Designing a minibinder against Parkin co-regulated protein

The target is Parkin co-regulated protein from Parabasalia, possibly just one domain of it.

Target sequence: MSGGKLPRFPVTKPPRAVLHPETEVATREVAPVKRQKRSLHKKVSPNQHTEFRRFYDRGDIPVRLVHTTFKNAIAWSVDPSVLDYQHYLPLFFDGLREKEEPYRFFARKGTWELLKNGGTRVLQCIPQVVIPLKKALDTRDMDIVPVALRTMQKLVKSSELAGEALIPFYRQLLPVLNEFSLCNKNLGDRIEYGQRKKENIGDLIQETLECLELNGGPEAFINIQYMIPTYQSAKAPGDDE

Starting binder, 77 residues: MDEEREEIFLLVKSFLRLMRRIRKRYKLSPSELEEFFDNFAKTFIEFFDFDSDDDDVDVEDIEEFLNEAFDEMLEEE

Structure prediction before any mutation:
């Protein structure tokens, strides 16, 4: 079957009404060398300012804070269904490295809302979001790494083939987790269903790897194991004999 | 290094399986699949180039192998 039509994948045609990065492309860089603390991950990111922050400060991120009875929420000034995911999803992922409000809140919440509602549009973005996701993991920061792991879980659950689509990039994402897999460091309290829960990085890593295996199809386990040799399959006990 | 070669071969094999599954799931024409492949392959190869400062593995060989295998897959229809 030779085709004629070449629709973009996925085939929906979202309008691009809110994308205007070209009109404000100039970037003034201030050397971050005099910061009060210096990251040990200098080779990963010598500049602490994210692209997400830069676009947010310019008014180019289509979100606002909304007060609700129980907590802050995001109001999208443009319906996410018409956003160009190829532009916005990697930009929000870049913001996962943010530690200061309001960037931290909008980047994290916004990313998760985009993943929840993006469907197959997320699939095509996977190569572009791996880059900022790797940067987030490479910070080795215990405020950022857990968020990156949880975001990875949401990513592989976002569409039918997203987990399999991540496998080619395991070499970039997973090896750093070996540095933490034996650590029982407390990540602090977490509110879930009105109760606080204690979480440690080792448990979160195991949970994430299991999520990758369960959503990555038949090739996931062996590819995970090449990167994390100590990983034991989530599926093996019930399926063996 | 036989073990590293096997790992890379497995990754390429998994990549091509992904392309087949995407083609079938979304009924992509060859050119639509090629666009998807190019998008993924670019980042896949860039990461090898970045990660292997020096190397036992030649990035150009991996790229050539991946492209040849993809072209064969397209001809299988």
């Amino acid at each position: 079957m030779s085709g004629g039509k070449l629709p973009r994948f996925p085939v929906t045609k979202p309008p691009r009404a809110v994308l205007h990065p070209e009109t404000e492309v100039a970037t003034r860089e201030v050397a971050p060398v005099k910061r009060q603390k210096r990251s040990l991950h200098k080779k990963v990111s010598p500049n602490q300012h994210t692209e997400f922050r830069r676009f947010y400060d310019r008014g180019d991120i289509p979100v606002r804070l909304v007060h609700t009875t129980f907590k802050n929420a995001i109001a999208w000034s443009v319906d996410p269904s018409v956003l160009d995911y190829q532009h916005y999803l990697p930009l929000f992922f870049d913001g996962l490295r943010e530690k200061e409000e309001p960037y931290r809140f909008f980047a994290r919440k916004g990313t998760w809302e985009l993943l929840k509602n993006g469907g197959t549009r997320v699939l095509q973005c996977i190569p572009q979001v791996v880059i900022p996701l790797k940067k987030a993991l490479d910070t080795r920061d215990m405020d950022i790494v857990p968020v990156a792991l949880r975001t990875m879980q949401k990513l592989v659950k976002s569409s039918e083939l997203a987990g399999e689509a991540l496998i080619p990039f395991y070499r970039q994402l997973l090896p750093v987790l070996n540095e933490f897999s034996l650590c029982n460091k407390n990540l602090g309290d977490r509110i879930e269903y009105g109760q606080r829960k204690k979480e440690n990085i080792g448990d979160l890593i195991q949970e994430t790897l299991e999520c990758l295996e369960l959503n990555g199809g038949p090739e996931a386990f062996i590819n995970i194991q090449y990167m994390i040799p100590t990983y034991q399959s989530a599926k093996a006990p019930g399926d063996d004999e | 290094m036989d073990e590293e070669r096997e790992e890379i071969f497995l990754l390429v094999k998994s990549f091509l399986r992904l392309m087949r599954r995407i083609r079938k799931r979304y009924k992509l024409s060859p050119s639509e699949l090629e666009e998807f492949f190019d998008n993924f392959a670019k980042t896949f190869i860039e990461f090898f180039d970045f990660d292997s400062d020096d190397d036992d593995v030649d990035v150009e060989d991996i790229e050539e192998f991946l492209n040849e295998a993809f072209d064969e897959m397209l001809e299988e229809e």

The site is mostly helical, with some loop residues. Nonpolar target side chains such as Leu123, Pro127, Pro168 and Phe169 lie alongside charged ones such as Glu160, Glu164 and Arg171, and the binder meets them with two helices. All structures and binding effects here, however believable, are computed rather than measured.

Each step edits the binder and is compared with the reference, the best design so far.

Step 1. Q: In binder helix 2, Phe36 rests on target Phe9 and Leu123, and Phe40 on Ile126, Pro127, Ala165 and Phe169. What does Phe36→Thr/Phe40→Ile do? A: Predicted affinity is far lower, so the starting design remains the reference. The variant cannot be placed reliably on the target. Smaller, branched side chains probably cannot cover this nonpolar surface as the rings do, though either edit could be responsible.

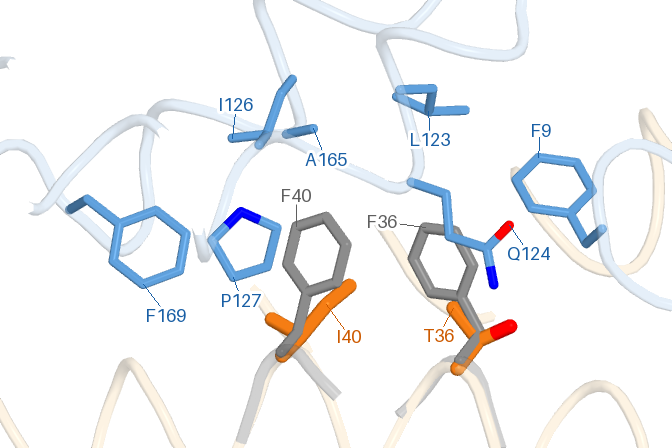
Phe36→Thr/Phe40→Ile near target Phe9, Leu123, Pro127 and Phe169, with old side chains gray, new ones orange and target residues blue. Only one of the repeated predictions is pictured each time, with dashes for its possible hydrogen bonds; some don't hold up in repeat predictions, and the text doesn't count them.

Step 2. Q: Ile22 in helix 1 grazes target Phe9, Leu123 and Leu161, while Asp51 in helix 2 hydrogen-bonds to Gln172. How does Ile22→Met/Asp51→Ser fare? A: It comes out behind in the prediction and is dropped. Met22 settles against both leucines and Ser51 keeps the bond, but the binder moves, and its Leu10 and Leu11 lose target Tyr226 and Arg171. Those losses may outweigh the closer local fit.

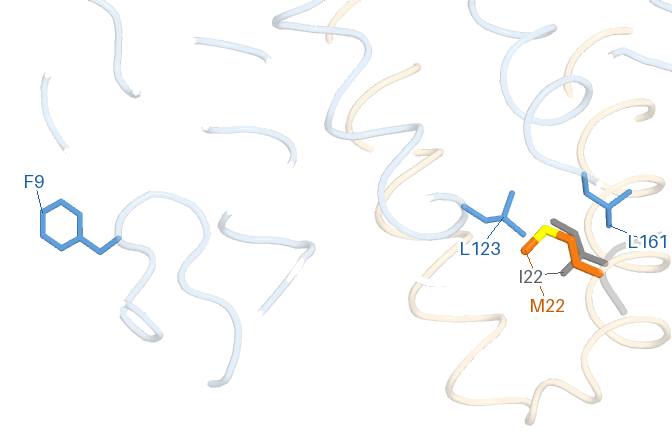
Ile22→Met beside target Phe9, Leu123 and Leu161.

Step 3. Q: Glu7 in helix 1 forms a salt bridge with target Arg171 and touches Tyr226. Phe47 in helix 2 contacts Val130, Ile131, Lys134, Phe169 and Gln172. What follows from Glu7→Asn/Phe47→Gln? A: A predicted gain, making this the reference. Asn7 hydrogen-bonds to Arg171 and still touches Tyr226, while Gln47 bonds to the Pro168 backbone and lies against Gln172. The binder resettles, adding contacts from its Glu6 to Tyr226, Leu11 to Pro168 and Ile22 to Leu123. The amides may allow better overall seating, but neither earns the credit alone.

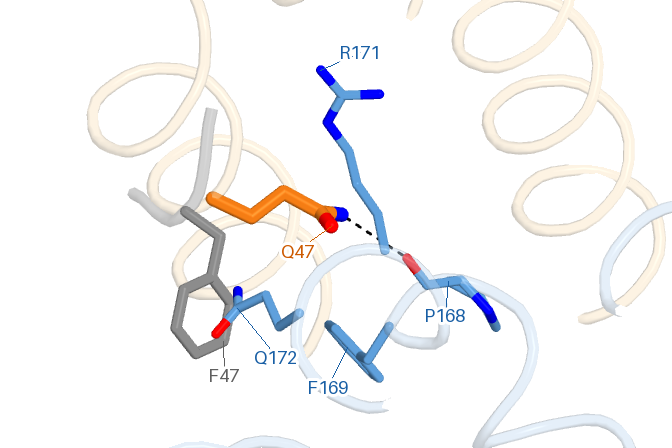
Phe47→Gln among target Pro168, Phe169, Arg171 and Gln172.

Step 4. Q: In helix 2, Thr43 sits on target Pro127 and Phe169, and Asp51 now only brushes Arg171. What about Thr43→Phe/Asp51→Trp? A: Predicted affinity is lower, and the reference stands. Phe43 adds Gln128 and Trp51 leans on Arg171, yet binder Glu6 loses Tyr226 and Leu11 loses Arg171. The added bulk seems to nudge helix 1 out of place.

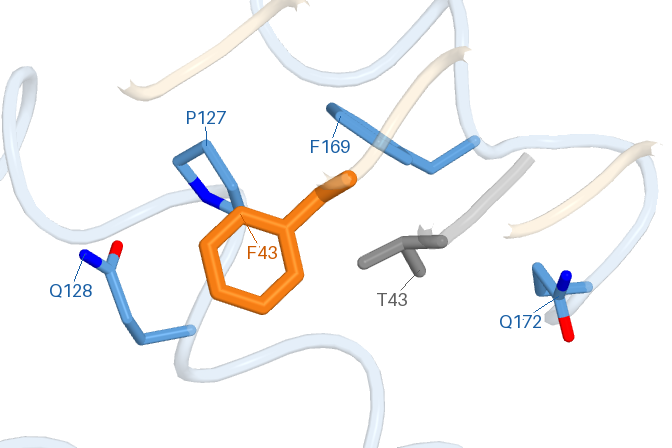
Thr43→Phe with target Pro127, Gln128, Phe169 and Gln172.

Step 5. Q: Glu3, at the start of helix 1, just reaches target Tyr226. Does Glu3→Asp matter? A: The prediction is essentially unchanged, so the edit is not kept. Asp3 has the same charge and the same faint contact, suggesting that length matters little at this edge, although the binder moves.

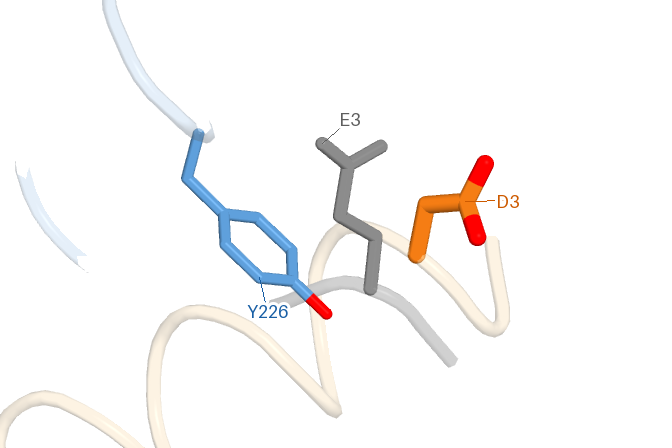
Glu3→Asp near target Tyr226.

Step 6. Q: In helix 1, Glu6 lies against and hydrogen-bonds to target Tyr226, while Arg25 forms a salt bridge with Glu160 and touches Leu161. Where does Glu6→Arg/Arg25→Lys land? A: About level in the prediction, leaving the reference in place. Arg6 gives up Tyr226 and only skims Ile222, while Lys25 keeps both partners. The Glu6 bond appears dispensable, at least in this pairing.

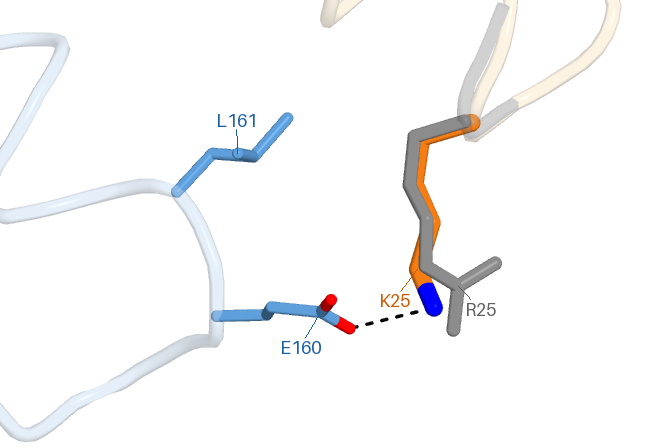
Arg25→Lys facing target Glu160 and Leu161.

Step 7. Q: Leu10 in helix 1 nestles against target Ile222 and Tyr226. What is the effect of Leu10→Ala? A: A predicted loss, so leucine stays. Ala10 retains Tyr226 but not Ile222, and as the binder shifts, its Glu6 and Leu11 lose Tyr226 and Pro168. A methyl group is probably too short for this nonpolar patch, and new hydrogen bonds from binder Thr43 do not make up for it.

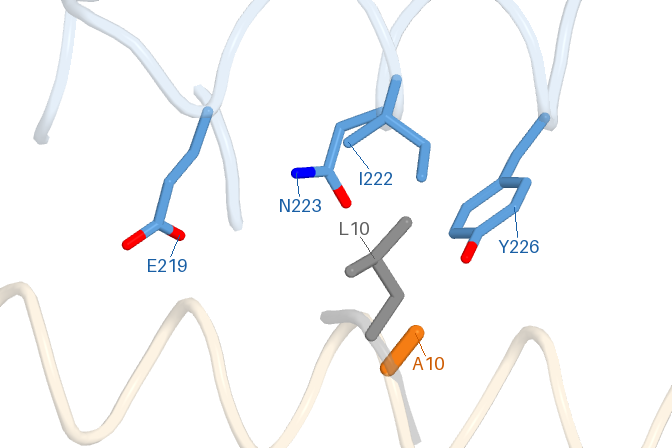
Leu10→Ala near target Glu219, Ile222, Asn223 and Tyr226.

Step 8. Q: In helix 1, Leu11 touches target Ile167, Pro168 and Arg171, and Ser14 hydrogen-bonds to Asn223. How does Leu11→Tyr/Ser14→Phe compare? A: It comes out far behind in the prediction and is discarded. Tyr11 bonds to Asn223 and touches Arg171, and Phe14 meets Ile167, Pro168 and Glu219. However, binder Glu4 loses its salt bridge with Arg171, and Glu6 loses Tyr226. Rings on adjacent turns likely crowd the helix out of position.

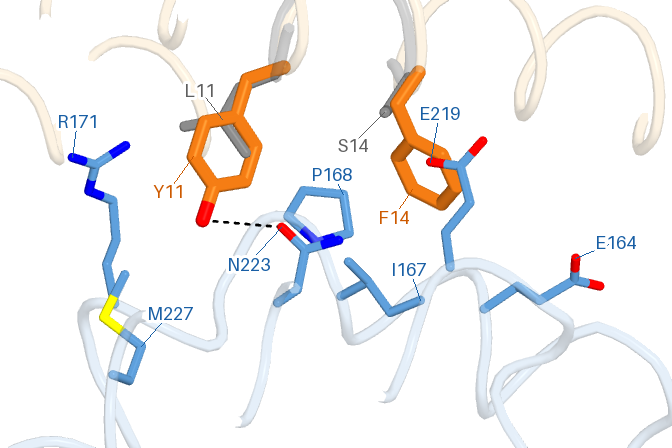
Leu11→Tyr/Ser14→Phe amid target Ile167, Pro168, Arg171, Glu219 and Asn223.

Step 9. Q: Arg17 in helix 1 forms a salt bridge with target Glu164 and touches Pro218, while Glu32 in helix 2 has no lasting partner on the target. What comes of Arg17→Pro/Glu32→Asp? A: The predicted loss is large, and neither edit is kept. Pro17 makes no stable contact, Asp32 merely grazes Gln124, and binder Glu6 and Leu10 lose Tyr226 and Ile222. Proline is the likelier cause, since it removes the charge and interrupts the helix's backbone hydrogen bonding.

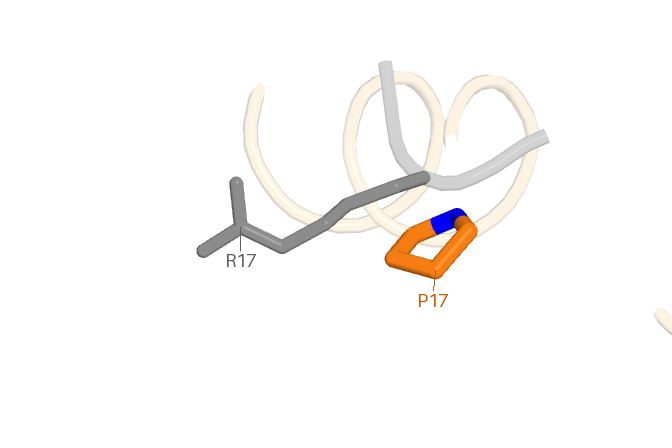
Arg17→Pro, with no target residue near enough to be drawn.

Step 10. Q: In helix 1, Ile8 lightly touches target Arg171, and Leu11 contacts Ile167, Pro168 and Arg171. What does Ile8→Thr/Leu11→Phe bring? A: Predicted affinity is lower, so the reference holds. Thr8 remains marginal, while Phe11 gives up Ile167 and spreads to Tyr170, Asn223 and Met227. Wider contact need not mean better fit: leucine may suit this spot better than a ring, though threonine's weaker helix preference could also contribute.

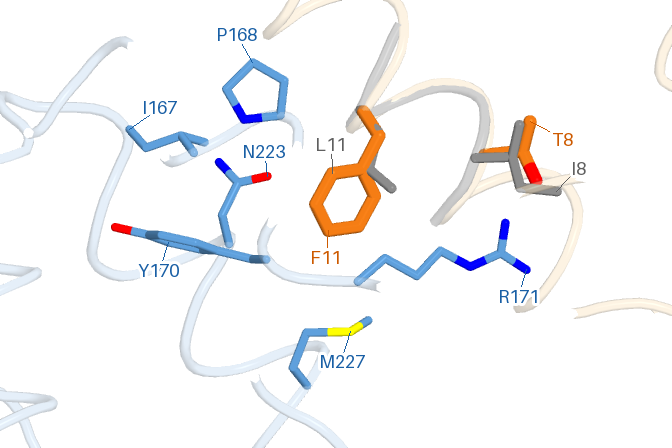
Ile8→Thr/Leu11→Phe near target Ile167, Pro168, Tyr170, Arg171, Asn223 and Met227.

Step 11. Q: Phe48 in helix 2 lies against target Arg171. What happens with Phe48→Leu? A: It comes out ahead in the prediction and becomes the reference, carrying Asn7 and Gln47 along. Leu48 still touches Arg171. Binder Asp51 regains its bond to Gln172 and Leu11 reaches Asn223, while Leu11 and Gln47 both let go of Pro168. The smaller side chain may let the helices settle more comfortably, but these traded contacts do not clearly explain the gain.

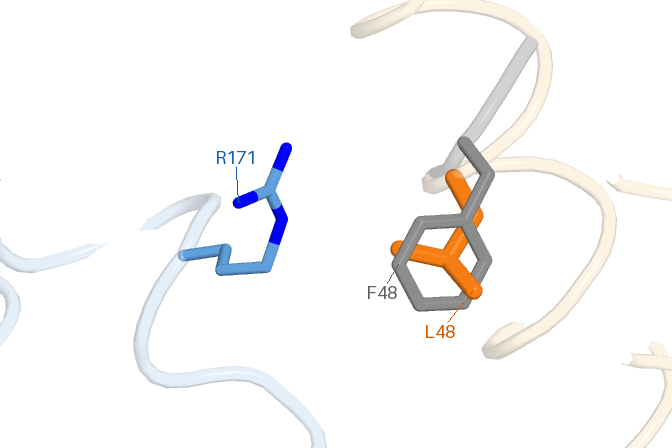
Phe48→Leu beside target Arg171.

Step 12. Q: Arg25 in helix 1 still pairs with target Glu160 and touches Leu161. What does Arg25→Lys do alone? A: Predicted affinity hardly changes, and arginine stays. Lys25 preserves the salt bridge and the Leu161 contact, although binder Ile22 loses Leu161. As in step 6, either long, positive side chain seems to serve.

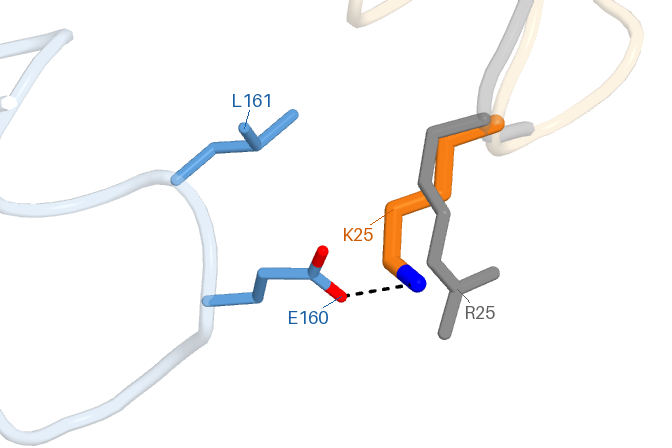
Arg25→Lys next to target Glu160 and Leu161.

Step 13. Q: Ile8 in helix 1 now rests on target Arg171, and Gln47 in helix 2 on Gln172. How does Ile8→Gln/Gln47→His turn out? A: Predicted affinity is much lower, and the pair is set aside. Gln8 has no persistent contact, while His47 adds Phe169. The binder moves, losing the Glu6 bond and Leu10 contact with Tyr226, and the Leu11 contact with Ile167. Either edit might be what loosens helix 1.

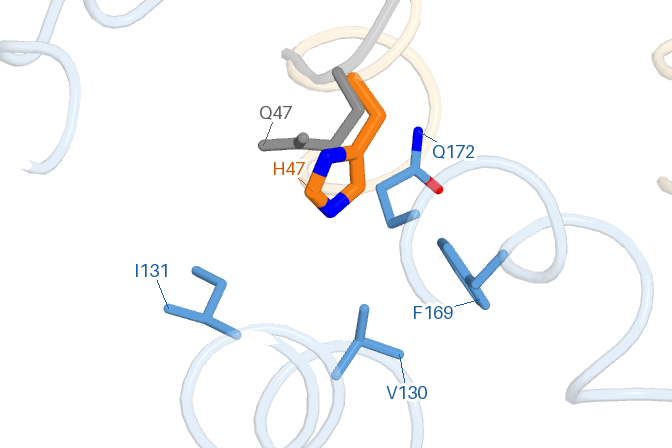
Gln47→His near target Val130, Ile131, Phe169 and Gln172.

Step 14. Q: Glu4 in helix 1 forms a salt bridge with target Arg171, while Asp55, in a loop, has no regular target contact. What results from Glu4→Leu/Asp55→Ala? A: The prediction is about even, so the reference is retained. Leu4 only skims Arg171, Ala55 stays free, and binder Ile8 and Leu48 lose Arg171 too. The salt bridge may be worth little, perhaps because it is exposed to water.

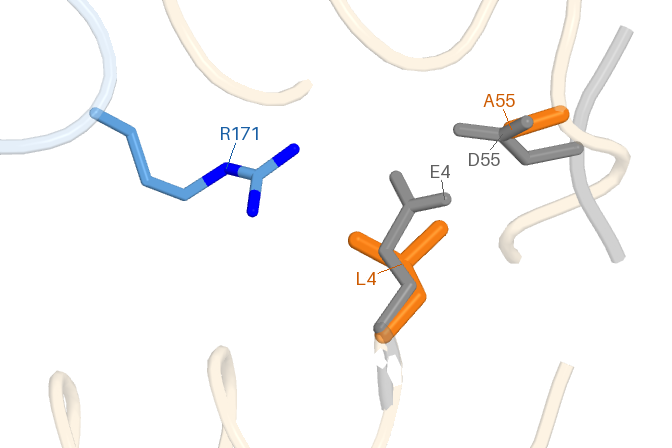
Glu4→Leu/Asp55→Ala, shown with target Arg171.

Step 15. Q: Asn7 in helix 1 hydrogen-bonds to target Arg171 and touches Tyr226, and Gln47 in helix 2 lies against Gln172. What of Asn7→Leu/Gln47→Met? A: The variant falls behind in the prediction and is not adopted. Leu7 contacts Tyr226 and Met227 but cannot bond to Arg171, while Met47 reaches Val130, Ile131 and Lys134, as Phe47 did. Binder Ile8 and Leu11 lose Arg171 and Asn223. Together with step 3, this suggests that the amide pair suits this region better than extra nonpolar contact does.

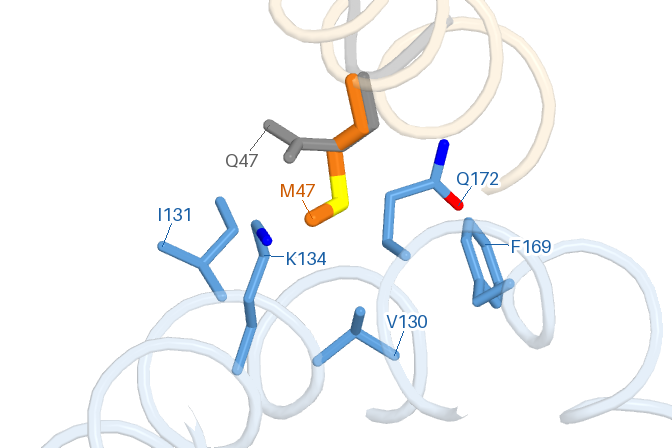
Gln47→Met among target Val130, Ile131, Lys134, Phe169 and Gln172.

The best design overall is the reference from step 11, carrying Glu7→Asn/Phe47→Gln/Phe48→Leu. Its predicted affinity is far higher than the starting design's, and its interface is modelled with confidence.

Final sequence: MDEERENIFLLVKSFLRLMRRIRKRYKLSPSELEEFFDNFAKTFIEQLDFDSDDDDVDVEDIEEFLNEAFDEMLEEE

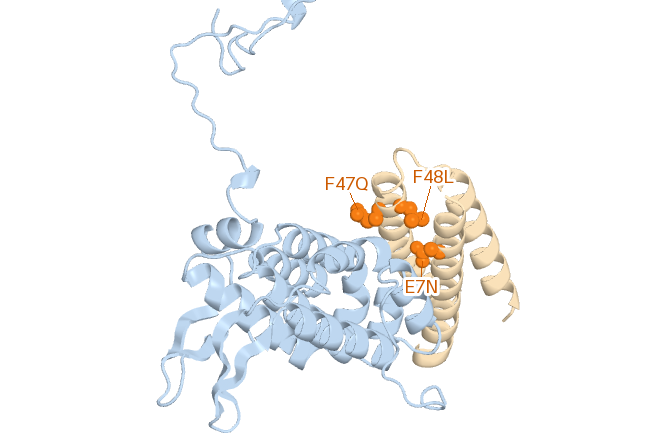
The final complex, with the target pale blue, the binder pale orange and side chains that differ from the start as orange spheres.

What does this target want from a binder? The predictions favor keeping the aromatic pair Phe36 and Phe40 over the target's nonpolar surface around Leu123, Pro127 and Phe169. They favor leucines at binder positions 10, against Ile222 and Tyr226, and 11, against Ile167, with a small polar residue at 14 facing Asn223. Around target Arg171 and Gln172, they prefer the amides Asn7 and Gln47, tested as a pair, and leucine over phenylalanine at 48. Positive side chains at binder positions 21 and 25 complement target Glu164 and Glu160, although 21 is never varied and 25 is tried only as arginine or lysine. Binder positions 3, 4, 6 and 55 appear tolerant of the edits tried.

The predictions disfavor shortening Leu10 to alanine. With less certainty, because the edits come in pairs, they also disfavor proline within helix 1, polar replacements for Ile8, and large rings at 11, 14, 43 or 51. Above all, they favor side chains that leave both helices well seated over ones that merely touch more of the target.